The target was a thioredoxin from Roseobacteraceae, a member of a family of small proteins best known for thiol-disulfide exchange. The site was mostly loop surface, with an adjoining stretch of helix, and the binder was a nanobody. All structures and changes in binding described here were computed, and none was measured.

Target sequence: MVDYIDDTDFDAKVLKSDTINVVLFRATWAGSSNFAYLDLERAEKSFPQTAKAFYLDMDYSVKVPQTYSVNIYPTFLVFQNGKEVFRYPSWPAPIDILGWISDLKD

Starting nanobody: EVQLVESGGGLVQPGGSLRLSCTASGMIFGIAAMGWYRQAPGNQRELAATIYDGGSTKYADSVKGRFTISRDKNTVYLQMNSLKPEDTAVYYCHLIDEIRRGLYKIYWGQGTQVTVSS

Numbering runs sequentially along each chain and follows no antibody scheme. In the starting model, the target's W29 was surrounded by the binder's A32 (CDR1), Y52 (CDR2), and I96 and Y104 (CDR3). CDR3 also ran along the target's N71 to Y73, making backbone hydrogen bonds. CDR2 met the target's D59 and Y60, while framework residues covered V62 and K63 on the helix.

A script chose the swaps, all of them in the binder. Each mutant was built from and compared with the incumbent, meaning the best design up to that point.

## Mutant 1: Y52->L + K58->L

In this binder, Y52->L + K58->L sharply reduced predicted binding. Both positions lie in CDR2. Y52 had rested against the target's W29 and hydrogen bonded to D59, while K58 had lain against the target's Y60 and hydrogen bonded to it. L52 kept only the W29 contact, and L58 merely grazed D59. Elsewhere, the binder's A33 reached W29 and Y104 lost touch with it.

Leucine side chains cannot hydrogen bond, so losing the polar links is a plausible cause, though the cost could not be divided between the swaps.

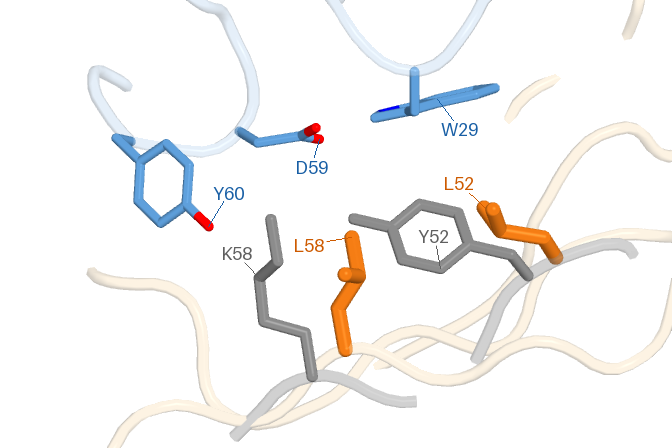
Y52->L + K58->L beside the target's W29, D59 and Y60, with old side chains in gray, new ones in orange and target residues in blue. Here and below, any dashes link polar atoms that lie close in one sampled model; some don't hold up in repeat predictions, and the text doesn't count them.

## Mutant 2: I106->K

Introduced into the incumbent, I106->K produced a large predicted loss in binding. In CDR3, I106 had sat against the target's M58 and Y73, with its backbone hydrogen bonded to that of N71. The mutant could not be placed reliably on the target, so there were no new contacts to read. A charged lysine probably suited the greasy methionine and aromatic ring poorly.

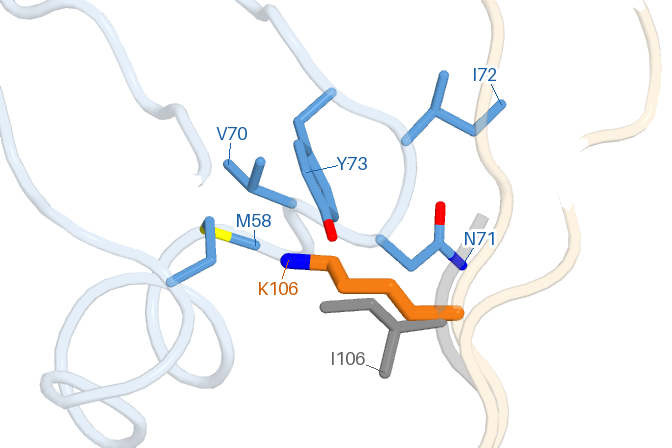
I106->K, laid onto the incumbent's pose, near the target's M58, N71, I72 and Y73.

## Mutant 3: K58->E

The predicted verdict on K58->E was a major setback. The CDR2 lysine had contacted and hydrogen bonded to the target's Y60, and with glutamate no trustworthy complex emerged. The swap reversed a charge close to the target's acidic D59, so repulsion may have added to the loss of the lysine's own interactions.

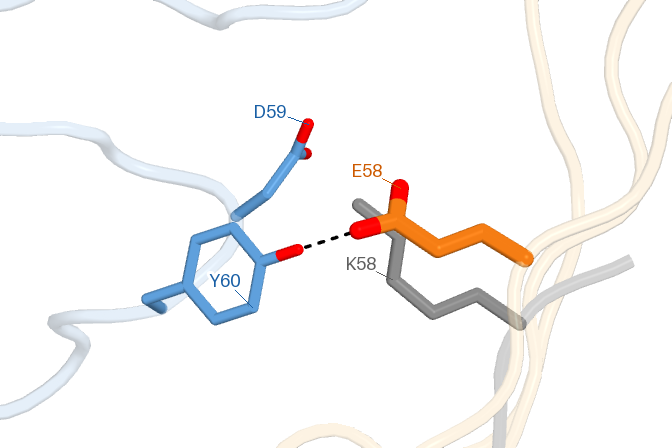
K58->E beside the target's D59 and Y60.

## Mutant 4: I96->L + L103->F

With I96->L + L103->F, the nanobody likely ranked far below the incumbent as a binder. L96 kept the isoleucine's contact with the target's W29 and added M58. F103 left the target's I72, where the leucine had rested, for P74, S90 and W91. The binder's K105 picked up N71, but Y104 again lost W29.

Touching more of the target evidently did not ensure a better prediction. These CDR3 swaps may have disturbed the fit around W29 or I72, but neither was tested alone.

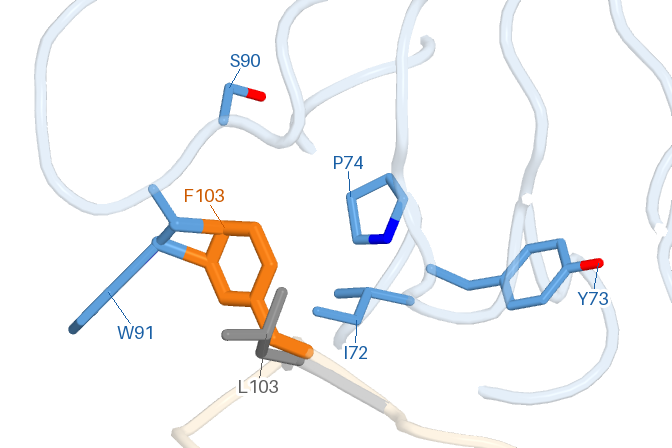
L103->F among the target's I72, P74, S90 and W91.

## Mutant 5: K105->R

Where K105->R was made, predicted affinity fell steeply. This CDR3 lysine had leaned on the target's I72, and the arginine version had no dependable binding pose. Arginine keeps the positive charge but ends in a broader, flatter group. The old contact did not explain why so conservative a swap cost so much.

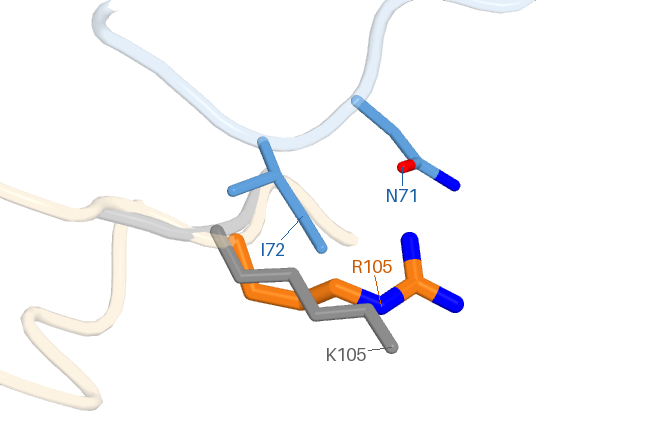
K105->R, laid onto the incumbent's pose, next to the target's N71 and I72.

## Mutant 6: I96->V

In this binder, I96->V greatly weakened predicted binding. I96 had pressed against the target's W29, and the valine mutant could not be positioned with confidence. Valine keeps the branched shape but is one carbon smaller. That might have loosened the packing in this particular CDR3, although there was no reliable structure to check.

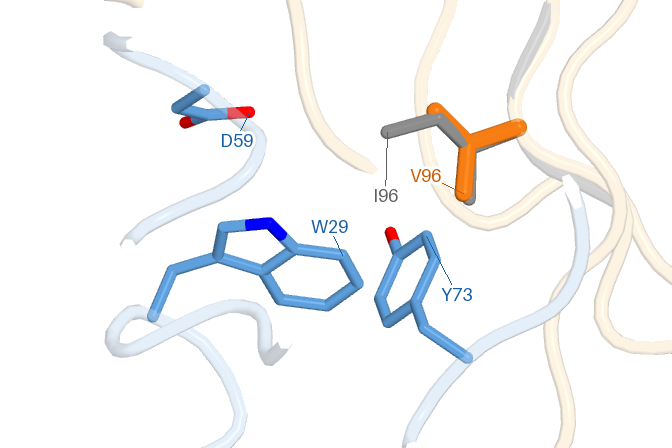
I96->V, laid onto the incumbent's pose, near the target's W29, D59 and Y73.

## Mutant 7: Y104->S

Placed in the incumbent, Y104->S produced a heavy predicted loss in binding. The tyrosine had touched the target's W29, A30 and Y73, and its backbone had hydrogen bonded to that of Y73. The serine mutant gave no credible pose. Serine could in principle make the same backbone bond, so the missing ring, which had bridged two target loops, was the likelier problem.

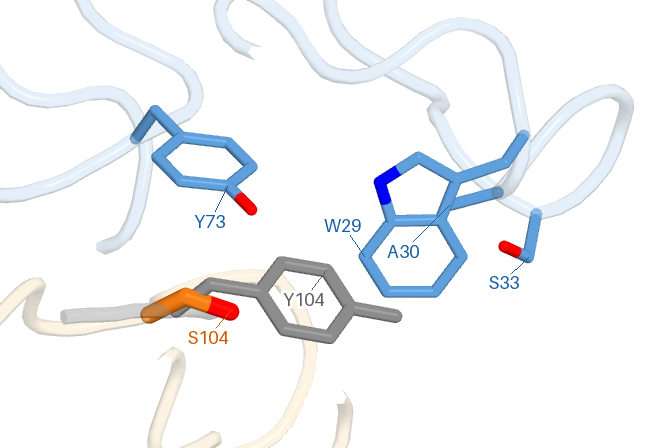
Y104->S, laid onto the incumbent's pose, among the target's W29, A30, S33 and Y73.

## Mutant 8: I96->V + Y104->F

For I96->V + Y104->F, the prediction was a severe setback. Both original residues had touched the target's W29, and Y104 had also met A30 and Y73. How their replacements sat remained uncertain. Since I96->V had already fared badly alone, this result said little about removing the tyrosine's hydroxyl.

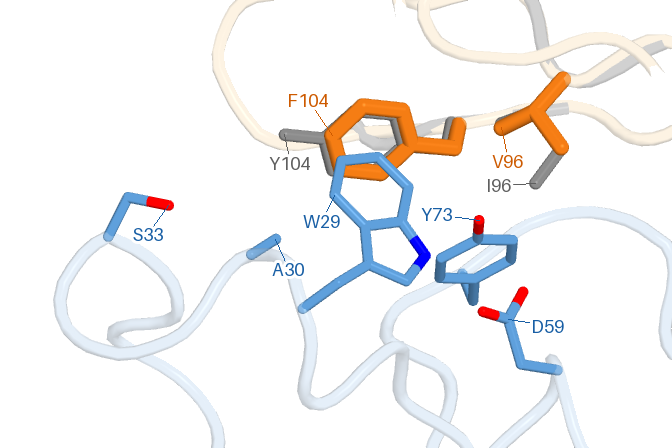
I96->V + Y104->F, laid onto the incumbent's pose, around the target's W29, A30 and Y73.

## Mutant 9: A32->I + K58->M

With A32->I + K58->M, the design was expected to bind far less well than the incumbent. The small CDR1 alanine had touched the target's W29, and K58 had hydrogen bonded to Y60. No convincing complex was obtained. Isoleucine may have crowded the tryptophan, while methionine offers much of lysine's length without its charged tip. Either swap could have been responsible.

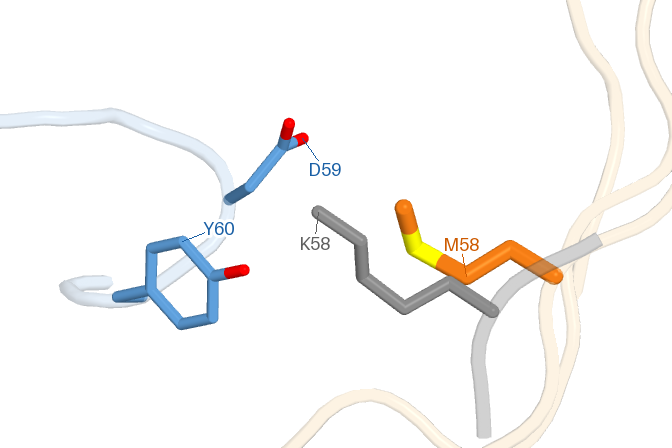
K58->M beside the target's D59 and Y60.

## Mutant 10: Y104->F

When Y104->F was made alone, predicted affinity climbed. The phenylalanine kept the contacts with the target's W29 and A30 and the backbone hydrogen bond to Y73. Its ring gave up packing against Y73 and reached A27 and S33.

The tyrosine's hydroxyl had shown no hydrogen bond to the target, and removing it probably let the ring settle better against the W29 loop. This also pointed to I96->V as the liability in mutant 8. Y104->F was carried forward in the new incumbent.

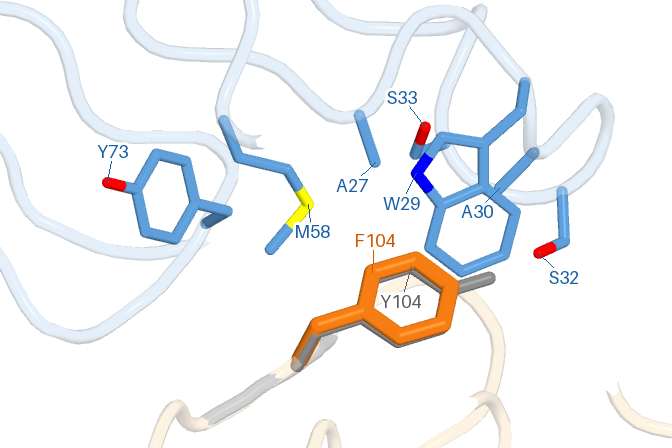
Y104->F among the target's A27, W29, A30, S33 and Y73.

## Mutant 11: F104->V

In this binder, F104->V cut predicted binding drastically. Valine retained the backbone bond to the target's Y73 and touched M58 and Y73, but it lost A27, W29, A30 and S33. Taken with the serine result, this suggested that neither the backbone bond nor hydrophobicity was enough, and that the position needed the reach of a ring.

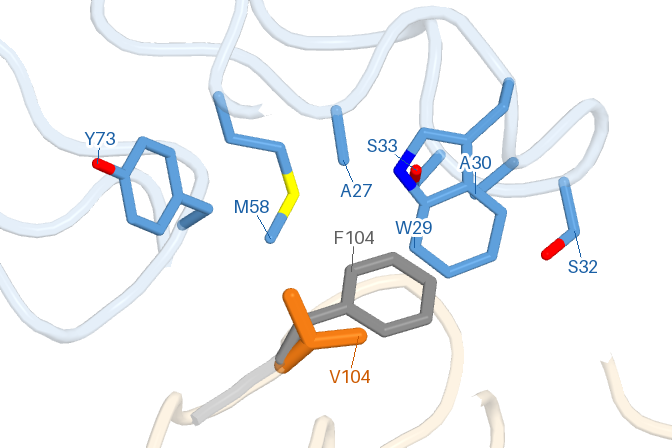
F104->V with the target's A27, W29, A30, S33, M58 and Y73.

## Mutant 12: A32->D + I106->T

Introduced into the incumbent, A32->D + I106->T produced a predicted loss in binding. D32 only brushed the target's W29, against which the alanine had packed. T106 preserved the contacts with M58 and Y73 and the backbone bond to N71, and the binder's R100 gained a hydrogen bond to the backbone of the target's W91.

Both swaps put polar groups against largely nonpolar surfaces, which may have outweighed the new bond. Their separate effects were unknown.

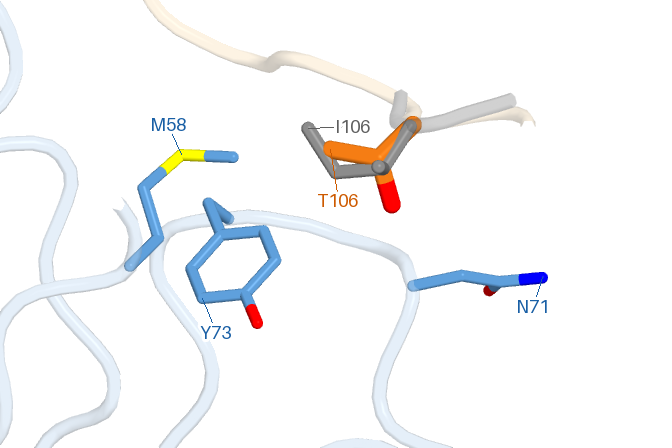
I106->T against the target's M58, N71 and Y73.

## Mutant 13: I96->F

The computed result for I96->F was a large setback. In this incumbent, I96 touched both W29 and M58 of the target, whereas F96 touched only W29. The binder's A33 gained contact with W29, but F104 lost A27. The bulky ring probably rearranged the cluster around the tryptophan, at some cost to the fit of F104.

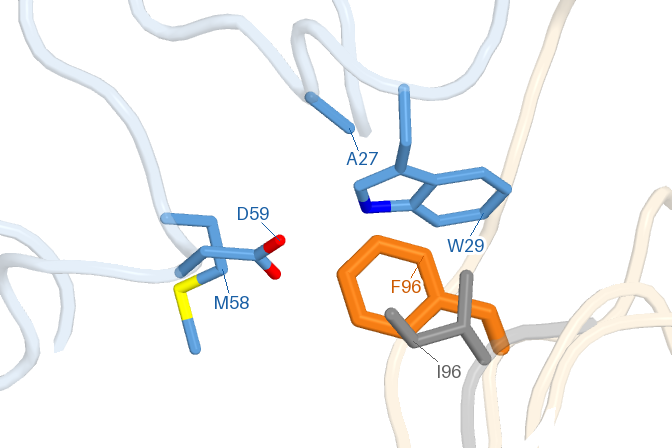
I96->F near the target's A27, W29, M58 and D59.

## Mutant 14: G102->V

With G102->V, the nanobody likely ranked below the incumbent as a binder. The CDR3 glycine had skimmed the target's S32, S33, F35, Y73 and P74. Valine made firmer contact with S32, W91 and P92, so the new packing did not account for the decline. Glycine can adopt backbone angles that valine cannot, and the loop may have depended on that freedom.

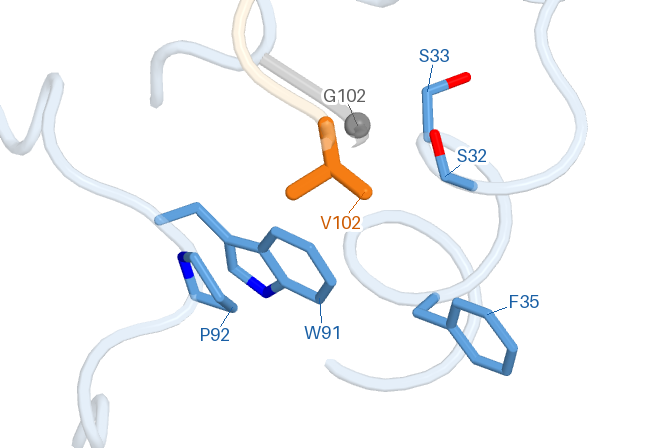
G102->V near the target's S32, S33, F35, W91 and P92.

## Mutant 15: Y52->W + L103->Q

Where Y52->W + L103->Q was made, predicted affinity dropped. W52 stayed against the target's W29 but lost the hydrogen bond to D59. Q103 traded the leucine's I72 contact for a hydrogen bond to the backbone of the target's P89, and the backbone of the binder's G102 bonded to S32.

Meanwhile, the binder's A32 lost W29, Y37 lost its packing against D59, and K58 lost the salt bridge it made with D59 in the incumbent. The new bonds apparently did not compensate, though this mutant alone could not show which swap was at fault.

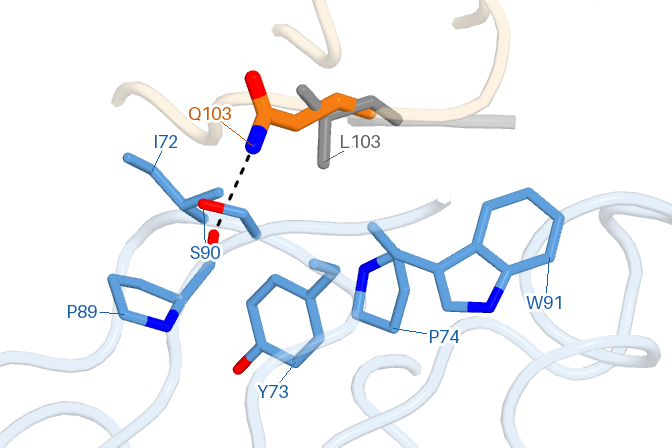
L103->Q among the target's I72, P74, P89 and W91.

## Mutant 16: Y52->W

In this binder, Y52->W by itself lowered predicted binding. The tryptophan again touched the target's W29 without bonding to D59, and the A32 contact with W29 and the K58 salt bridge again disappeared. This swap was therefore enough to cause those losses without L103->Q. Tyrosine seemed to suit the position because it offered a ring to W29 and a hydroxyl to D59, a combination neither leucine nor tryptophan reproduced.

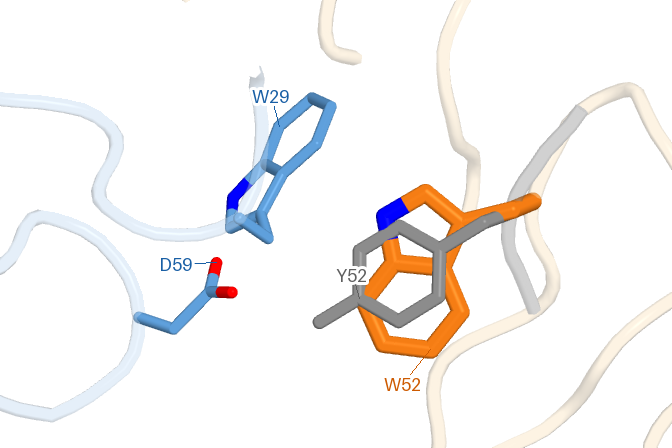
Y52->W beside the target's W29 and D59.

## Mutant 17: I96->V + K105->E

Introduced into the incumbent, I96->V + K105->E produced a predicted gain in binding. V96 kept the contacts with the target's W29 and M58, and E105 lay against I72 as the lysine had. Around them, the binder's A33 gained W29, F104 regained packing against Y73, and I106 added packing against N71. Both swaps were carried forward.

This sequence differed from mutant 8 only by K105->E, so the glutamate made the difference in a binder carrying V96 and F104. It showed no salt bridge or hydrogen bond to the target, leaving the mechanism unclear. Whether valine contributed or was merely tolerated was also unresolved, since K105->E was never tried with I96.

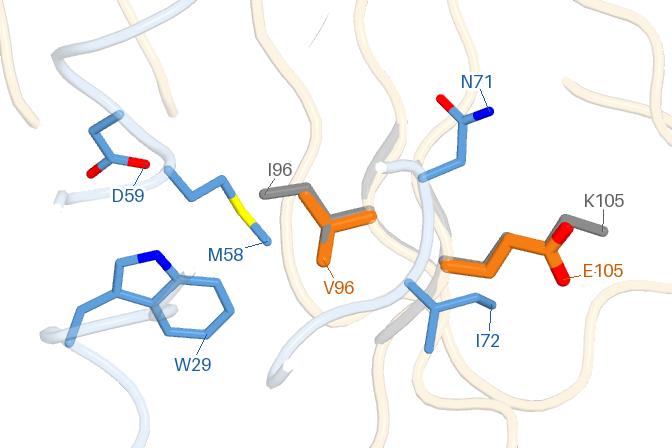
I96->V + K105->E with the target's W29, M58, D59, N71 and I72.

## The final design

The best design overall was mutant 17, carrying I96->V + Y104->F + K105->E. It was predicted to bind far better than the starting nanobody, and its interface was modelled with confidence.

Final nanobody: EVQLVESGGGLVQPGGSLRLSCTASGMIFGIAAMGWYRQAPGNQRELAATIYDGGSTKYADSVKGRFTISRDKNTVYLQMNSLKPEDTAVYYCHLVDEIRRGLFEIYWGQGTQVTVSS

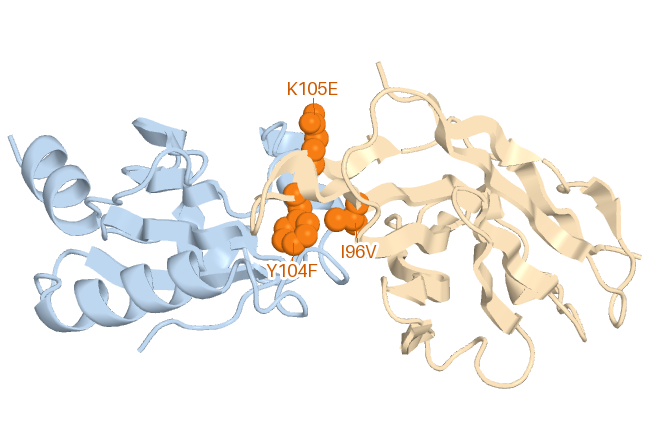
The whole final complex, with the target in pale blue, the binder in pale orange and the side chains that differ from the start as orange spheres.

## What the predictions favored

The predictions favored a snug nonpolar cluster around the target's W29 and M58. Binder position 104 needed a ring, with phenylalanine preferred to tyrosine, and serine and valine far behind. Position 96 suited a branched aliphatic residue, either isoleucine or, only alongside E105, valine. Phenylalanine there was strongly disfavored. Alanine remained the best-supported choice at 32, although its replacements were tested only in pairs.

Along the target's N71 to Y73, the favored designs kept backbone hydrogen bonds from binder positions 104 and 106, with isoleucine at 106, leucine at 103 and glycine at 102. Glutamate was favored at 105 in the one background tested, while arginine there and lysine at 106 were swaps to avoid.

At the target's D59 and Y60, the predictions favored the hydroxyl of Y52 and the positive charge of K58, and every mutant that changed either fared worse. The binder's framework residues Y37, Q44, R45 and W108 covered the neighboring helix but were never varied. Throughout, added bulk or a new hydrogen bond did not improve predicted binding when it came at the expense of the existing fit around W29 and D59.